# Replacements in a nanobody against a Kineosporia nuclear transport factor 2 family protein

The starting design is a 121-residue nanobody that the model cannot place reliably on its target, a nuclear transport factor 2 family protein from Kineosporia. All structures and effects on binding here are predictions, with nothing measured at the bench.

Target, possibly one domain of the protein: MMSSVLEDLVQASTVSPVAMREVLARYLADEIEVRHQPADPTDGVYPAKTLLEALAQREELFTTLMPDYAETSRVSGDGDEITVELNLTGTLPDGTAIDVRGTDVVLVREGRIVRLTGSFDAEQMRPLVQALQG

Starting nanobody: EVQLVESGGGTVQPGGSLRLSCEVSGTISNNRLMGWDRQAPGKQRELVATISSSGGTSYADSVKGRFAISRDKDKNTVYLEMNNLKPEDTAVYYCDVRVGFGWSGLAPVSWGQGTQVTVSS

Predicted starting complex, target first:
């Protein structure tokens, strides 16, 4: 029978962030509900293509900004609700260390990813956001 | 510090056209994933269009075929051409730079003060 979203995410998490993004591309519904904790004014429903392009741009941008940028993940949960623990690390040009931890809760319905709920520590994110804003 | 300046809004009749501009300055450039959002009075902000670093575009269903996003990297400017405007397009339009964390990667990290678009007869 076919692999589950959970099984493929667990496997990809041991390989690379690219492998993880490829699993997303395979399983995302055409439109995805995006939520944040705490809620953000831009929470809403987005085309899968838009999400995938944003992730690719993020990888390019962060790698350019921080040559030592790294992303690791740990996957847990069951078939309908999967937790992806994410850790983003790197060094900003001014020497500031970035170590952002957070989670994405992945909601699966009928074998497709229909919702992503992201939660990241705002204090850990602040230096990175400031560097991007100038 | 202001990093994005929207312009080009105004009042038009239904069926009319407008071209919005977003001038980008500072350390942010228009070679990143950019977007236009809008917010009507009393409603939640919603994504209208995006343009990626590679030039790929995406649109909300409500504006497909009527709106076109583009960029001019030489001028650090992103445009939104809006055609066949309808009363439901009335909103403040915001230009933004979009970089999300995790897989929710659509949240804007910076935006301007907005430009008003009003469609009324």
């Amino acid at each position: 029978m076919m692999s589950s979203v959970l099984e493929d995410l667990v496997q990809a998490s041991t390989v690379s962030p690219v492998a993880m993004r490829e699993v997303l591309a395979r399983y995302l519904a055409d439109e995805i509900e995006v939520r944040h904790q705490p809620a953000d004014p831009t929470d809403g429903v987005y085309p899968a293509k838009t999400l995938l392009e944003a992730l690719a741009q993020r990888e390019e941008l962060f790698t350019t900004l921080m040559p030592d940028y790294a992303e690791t993940s740990r996957v847990s949960g069951d078939g309908d609700e999967i937790t992806v623990e994410l850790n983003l690390t790197g060094t900003l040009p001014d020497g500031t260390a970035i170590d952002v931890r957070g989670t994405d809760v992945v909601l699966v319905r009928e074998g497709r990813i229909v919702r992503l709920t992201g939660s990241f520590d705002a204090e850990q994110m602040r230096p990175l956001v400031q560097a991007l804003q100038g | 510090e202001v990093q994005l300046v929207e312009s080009g809004g105004g009042t038009v009749q239904p069926g009319g056209s407008l071209r919005l501009s977003c001038e980008v300055s500072g350390t942010i450039s228009n070679n990143r994933l950019m977007g236009w959002d809008r917010q009507a009075p009393g409603k939640q902000r919603e994504l209208v269009a995006t343009i990626s670093s590679s030039g790929g575009t995406s649109y909300a269903d409500s504006v497909k075929g009527r709106f076109a996003i583009s960029r001019d990297k030489d001028k650090n400017t992103v445009y939104l051409e809006m055609n066949n405007l309808k009363p439901e397009d009335t909103a403040v339009y915001y230009c933004d730079v979009r970089v999300g964390f995790g897989w929710s990667g659509l949240a804007p990290v910076s935006w301007g003060q907005g430009t008003q678009v009003t469609v009324s007869s």

Numbering runs sequentially along each chain, with no antibody scheme. Each round alters the template, meaning the best design so far. Replaced residues belong to the binder, and the partners they touch belong to the target.

1. Histidine goes in place of Leu33 in CDR1, and glutamate in place of Trp103 in CDR3. Neither old residue has dependable contacts. For this variant, predicted affinity declines. Its position is also uncertain, so contacts cannot explain the loss.

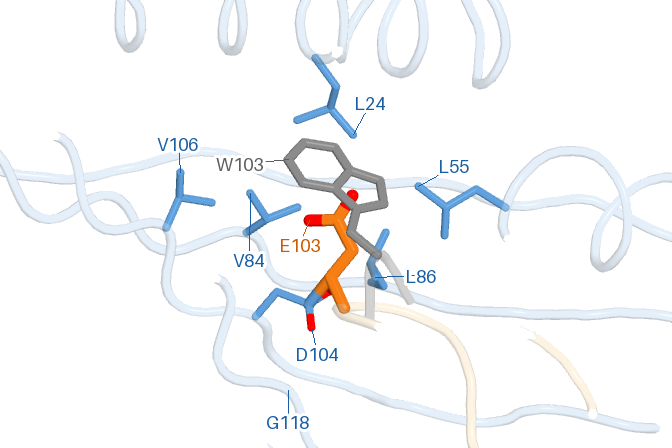
Glutamate in place of Trp103, with the old side chain gray, the new one orange, and target residues including Leu24, Asp104 and Val106 blue. Throughout, dashed lines are the polar contacts of just the one model drawn; the description keeps to bonds found in a majority of the models.

2. Still on the starting design, CDR3 takes isoleucine in place of Arg98 and alanine in place of Gly100, neither with assignable contacts. Engineered into the template, the pair tightens predicted binding and is carried forward. The nanobody now has a defined position, with Ala100 against target Ala54 and Leu55, while Ile98 finds no lasting partner. The added methyl may suit that nonpolar helix surface, but either replacement could be responsible.

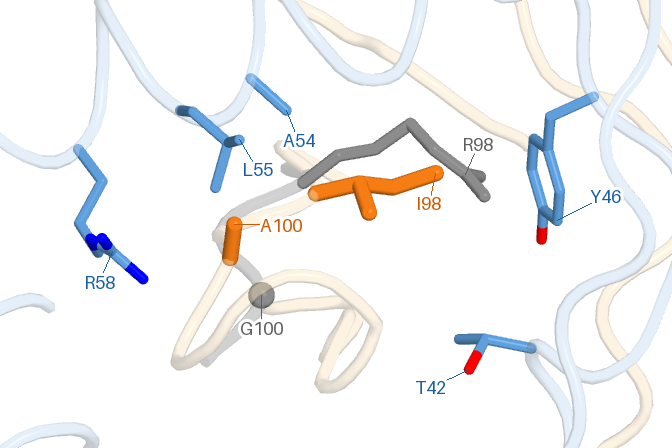
Isoleucine in place of Arg98 and alanine in place of Gly100, with target Ala54, Leu55 and Arg58.

3. Arginine goes in place of Gly102, whose backbone hydrogen-bonds to target Arg58, and serine in place of Leu106, which rests on Thr42 and Tyr46. The pair seems strongly unfavorable to modelled binding and is dropped. The binder no longer docks convincingly, perhaps from lost nonpolar packing, the bulky new charge, or both.

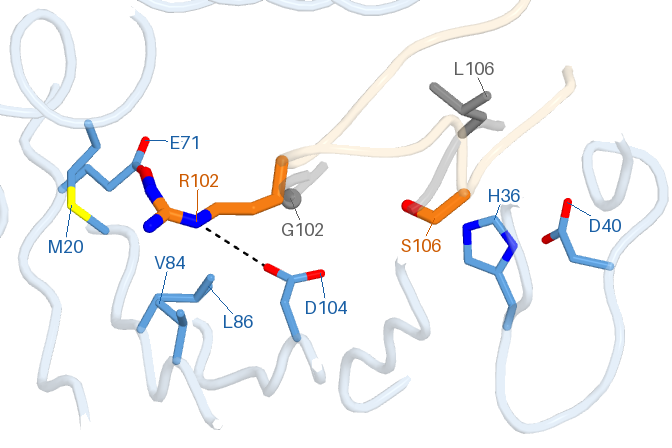
Arginine in place of Gly102 and serine in place of Leu106, with target His36, Asp40 and Asp104.

4. Glutamate goes in place of Ser53 in CDR2, and lysine in place of Gly102; the old residues hydrogen-bond to target Glu53 and Arg58, respectively. Predicted affinity holds steady, and the template stays. The glutamate keeps only the backbone bond, while the lysine reaches target Gly102, Asp104, Ser119 and Phe120. Binder Phe101 takes over the backbone bond to Arg58, suggesting that the loop can adjust.

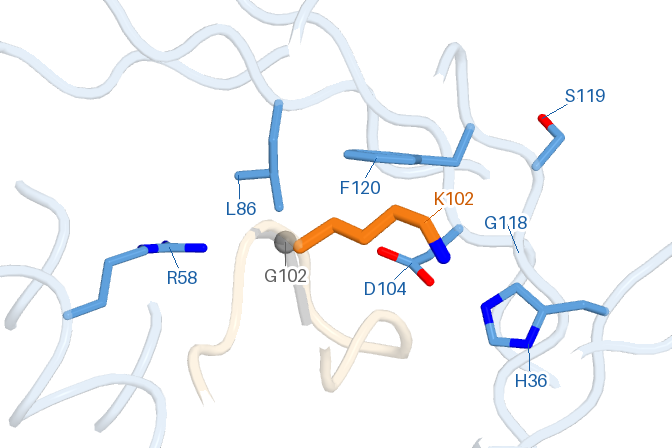
Lysine in place of Gly102, with target Arg58, Asp104 and Phe120.

5. Asparagine goes in place of Ser54, which hydrogen-bonds to target Glu53. Built into the template, this replacement roughly preserves computed binding and is not kept. Asparagine leans on Lys49 instead, apparently an even trade.

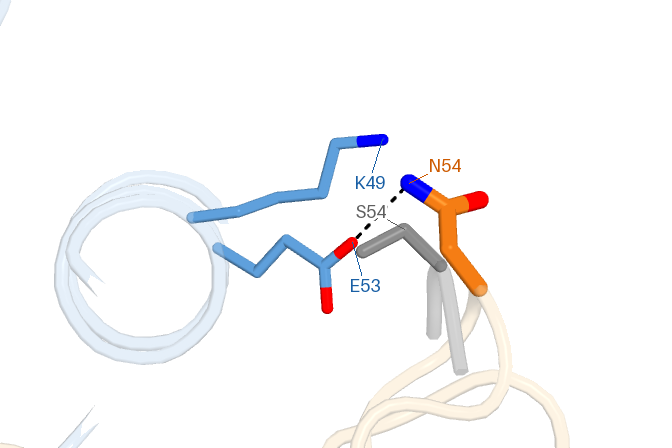
Asparagine in place of Ser54, with target Lys49 and Glu53.

6. Asparagine goes in place of Val99, which touches target Phe62, and alanine in place of Ser104, which hydrogen-bonds to His36, Asp104 and Gly118 and touches Leu116. The combination appears unfavorable to predicted binding and is discarded. No reliable placement remains, and the two effects cannot be separated.

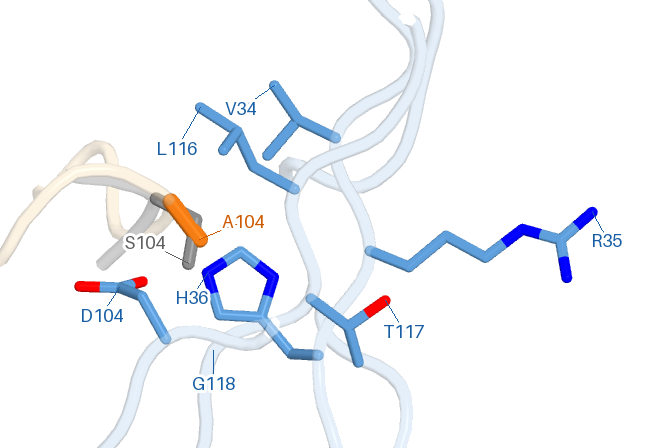
Alanine in place of Ser104, with target His36, Asp104 and Leu116.

7. Phenylalanine goes in place of Arg32, a CDR1 residue against target Gln57, and glutamine in place of Leu106, on Thr42 and Tyr46. For this variant, expected affinity declines, so the template stands. Phe32 adds contact with Leu61, but Gln106 loses Tyr46, and binder Ser110 loses its backbone bond to Gln133. A polar amide may cover the tyrosine ring less well than leucine.

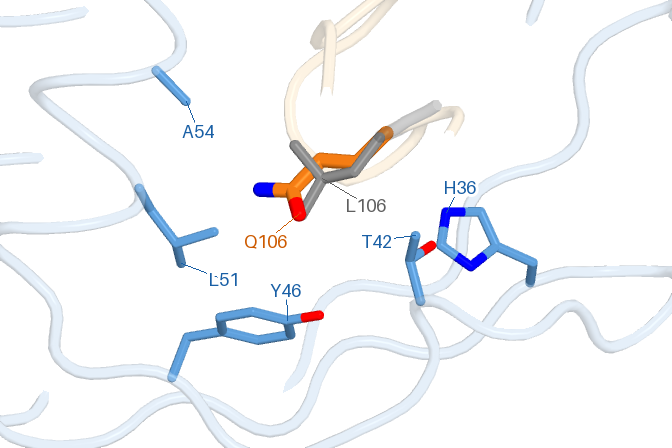
Glutamine in place of Leu106, with target Thr42 and Tyr46.

8. Arginine goes in place of Leu33, which lies against target Thr50 and Ala54 and bonds through its backbone to Gln57. Introduced into the template, it greatly loosens predicted binding and is dropped. The docking becomes uncertain; a long, charged side chain probably fits poorly against these small helix residues.

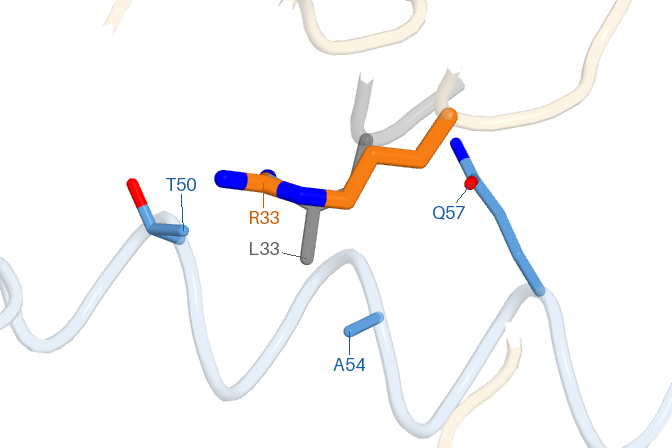
Arginine in place of Leu33, with target Thr50, Ala54 and Gln57.

9. Arginine goes in place of Ser104, which sits among target His36, Asp104, Leu116 and Gly118. It seems unfavorable to modelled binding and is set aside. The model cannot settle on a complex. Crowding against the target's strands plausibly outweighs any attraction to the aspartate.

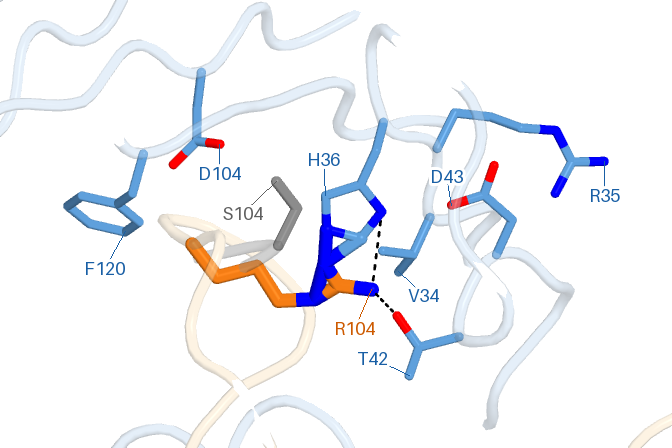
Arginine in place of Ser104, with target Val34, His36 and Asp104.

10. Leucine goes in place of Gly102, backbone-bonded to target Arg58, and phenylalanine in place of Leu106, on Thr42 and Tyr46. Computed affinity is about level, leaving the template unchanged. Leu102 meets target Leu86, Gly102, Phe120 and Met125, while Phe106 covers Tyr46, Leu51 and Ala54 but leaves Thr42. The new packing may only offset what is lost.

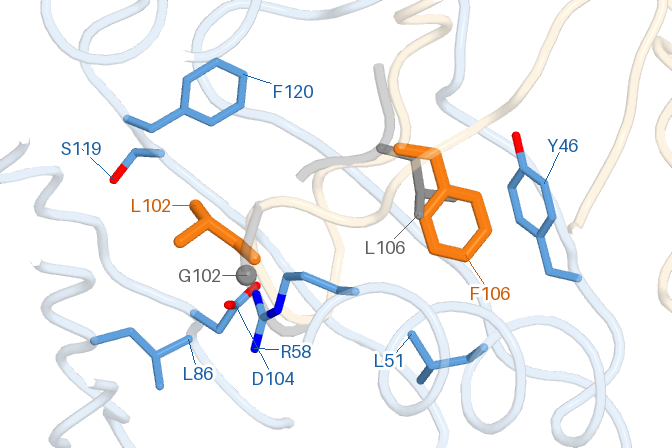
Leucine in place of Gly102 and phenylalanine in place of Leu106, with target Tyr46, Leu86 and Phe120.

11. Glutamate goes in place of Gly56, a CDR2 residue without a consistent partner. Engineered into the template, it tightens predicted binding and is kept. Glu56 lies against target Pro47 and Lys49. Binder Leu33 gains contact with target Glu53, although Ser52 and Ser54 lose their hydrogen bonds to it. Added surface contact or a less flexible loop may account for the gain.

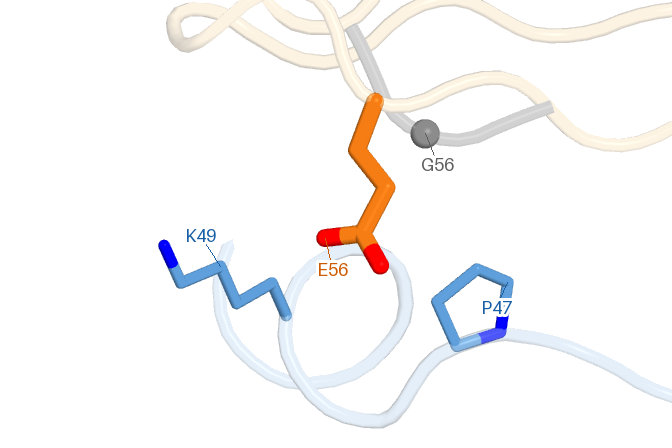
Glutamate in place of Gly56, with target Pro47 and Lys49.

12. Isoleucine goes in place of Phe101, which touches target Met125. It appears favorable to computed binding and joins the template. Ile101 reaches both Phe120 and Met125, and binder Arg32 gains a hydrogen bond to Gln57. The branched chain probably fits this nonpolar patch better than a flat ring.

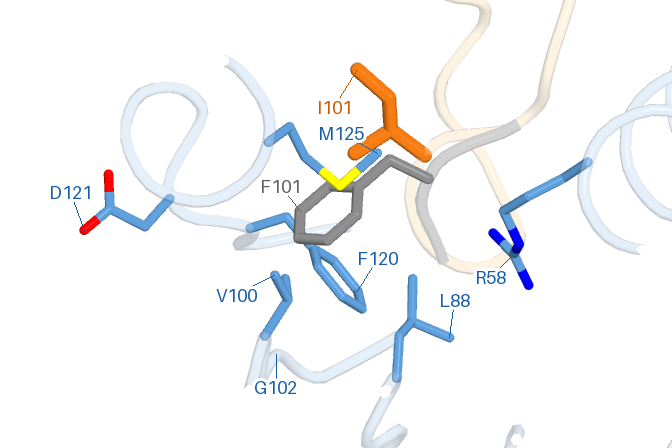
Isoleucine in place of Phe101, with target Arg58, Phe120 and Met125.

13. Glycine goes in place of Ser104, now hydrogen-bonded to target His36 and Asp104 and touching Leu116. For this variant, predicted affinity improves, making it the template. Glycine only grazes Val34, Leu51, Asp104 and Leu116. Elsewhere, binder Leu47 and Ser58 gain Tyr46 and Pro47, while Ile101 loses Met125 and Trp103 loses Leu55. Contacts alone do not explain the gain; glycine may let the backbone settle more easily beside the target's strands.

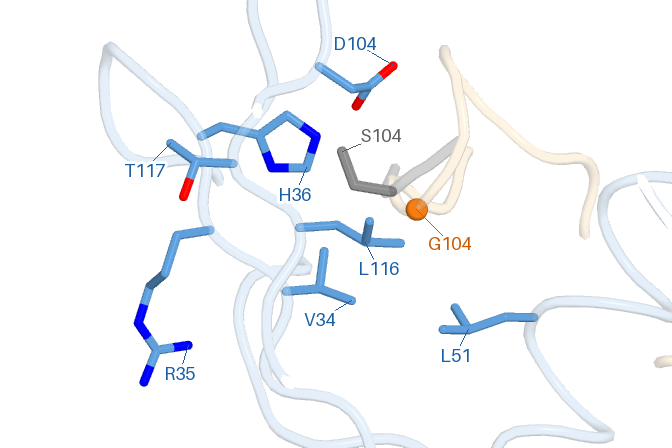
Glycine in place of Ser104, with target Val34, His36, Asp104 and Leu116.

14. Aspartate goes in place of Gly102, whose backbone bonds to target Arg58. Placed in the template, it loosens modelled binding and is not retained. It hydrogen-bonds to His36 and touches Phe120, but also sits close to target Asp104. Repulsion between the carboxylates is the likely cost, since variants with the larger lysine or leucine here hold level.

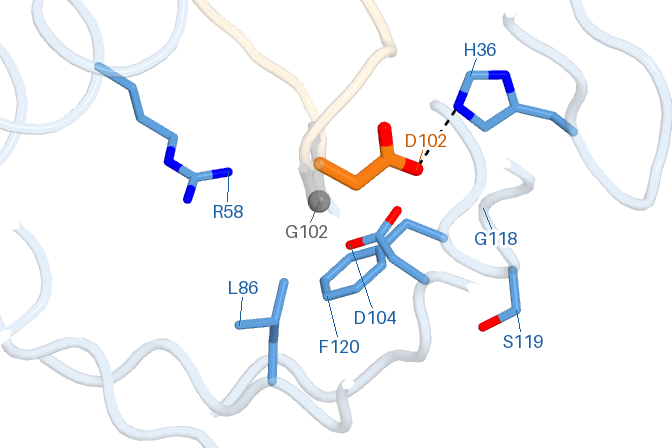
Aspartate in place of Gly102, with target His36, Asp104 and Phe120.

15. Serine goes in place of Glu56, on target Pro47 and Lys49, and isoleucine in place of Pro108, a CDR3 residue on Thr42. The pair seems favorable to predicted binding and is carried forward. Ser56 only brushes the target, and Ile108 keeps Thr42. Binder Asn31 and Ser53 gain hydrogen bonds to Gln57, and Ser52 to Glu53, while Arg32 gives up Gln57 and a salt bridge to Glu60. The loops may sit better along the helix, though neither replacement can be credited alone.

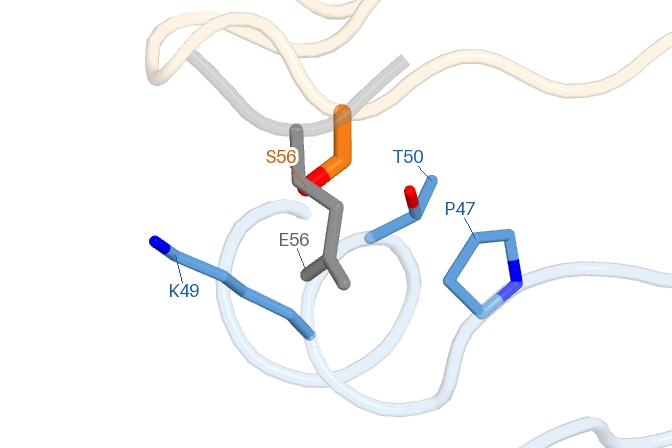
Serine in place of Glu56, with target Pro47, Lys49 and Thr50.

16. Valine goes in place of Ile101, which contacts target Arg58 and Met125, and glutamine in place of Gly104, backbone-bonded to His36 and Asp104. For this variant, expected affinity falls sharply, and it is dropped. Val101 touches Phe120 and Met125, while Gln104 presses on Asp104 and Leu116 without either backbone bond. Binder Val99 also loses Leu61. Crowding at position 104 would fit the earlier rounds, although valine may contribute.

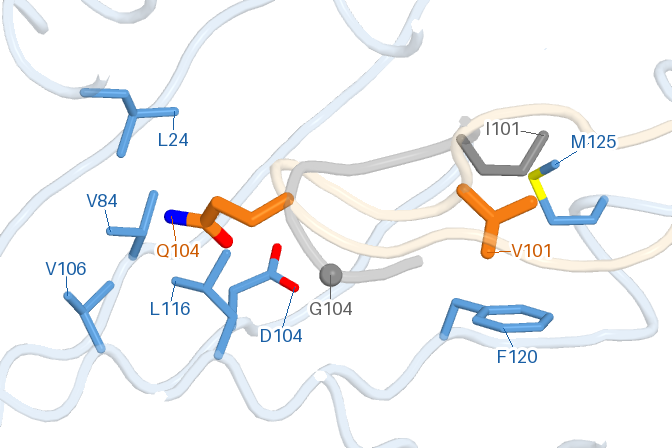
Valine in place of Ile101 and glutamine in place of Gly104, with target Asp104, Leu116 and Met125.

The best design comes from round 15 and carries Ser56, Ile98, Ala100, Ile101, Gly104 and Ile108. Its predicted binding is far better than the start's, and its interface is modelled with confidence.

Final nanobody: EVQLVESGGGTVQPGGSLRLSCEVSGTISNNRLMGWDRQAPGKQRELVATISSSGSTSYADSVKGRFAISRDKDKNTVYLEMNNLKPEDTAVYYCDVIVAIGWGGLAIVSWGQGTQVTVSS

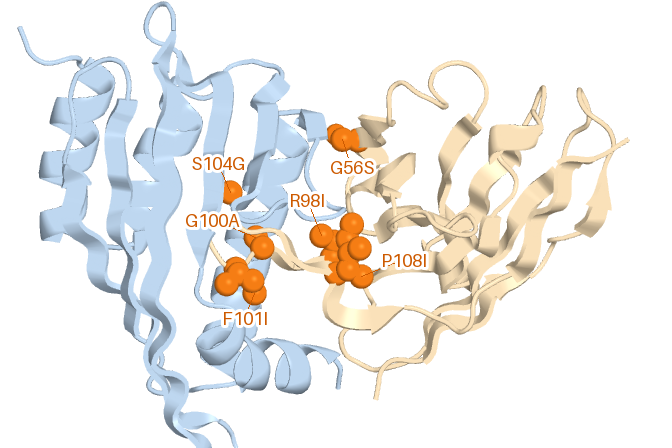
The final complex, with the target pale blue, the binder pale orange and side chains that differ from the start as orange spheres.

The predictions favor an interface carried by a largely nonpolar CDR3. Binder Trp103 lies among target Leu9, Met20, Leu24 and Val106, Ala100 against Ala54 and Arg58, and Ile101 on Met125, while Val99 and Val109 share Leu132. Position 104 does best as glycine, its backbone bonding to target His36 and Asp104. Position 106 appears to need a hydrophobic side chain over Tyr46, although it changes only in paired replacements. Along the target helix, the favored arrangement has leucine at binder position 33 and small polar residues at 31 and 52 to 54, hydrogen-bonding to Glu53 and Gln57. The predictions argue against arginine at binder position 33, bulk at 104, a negative charge at 102 and, less certainly, polar side chains at 99, 103 and 106.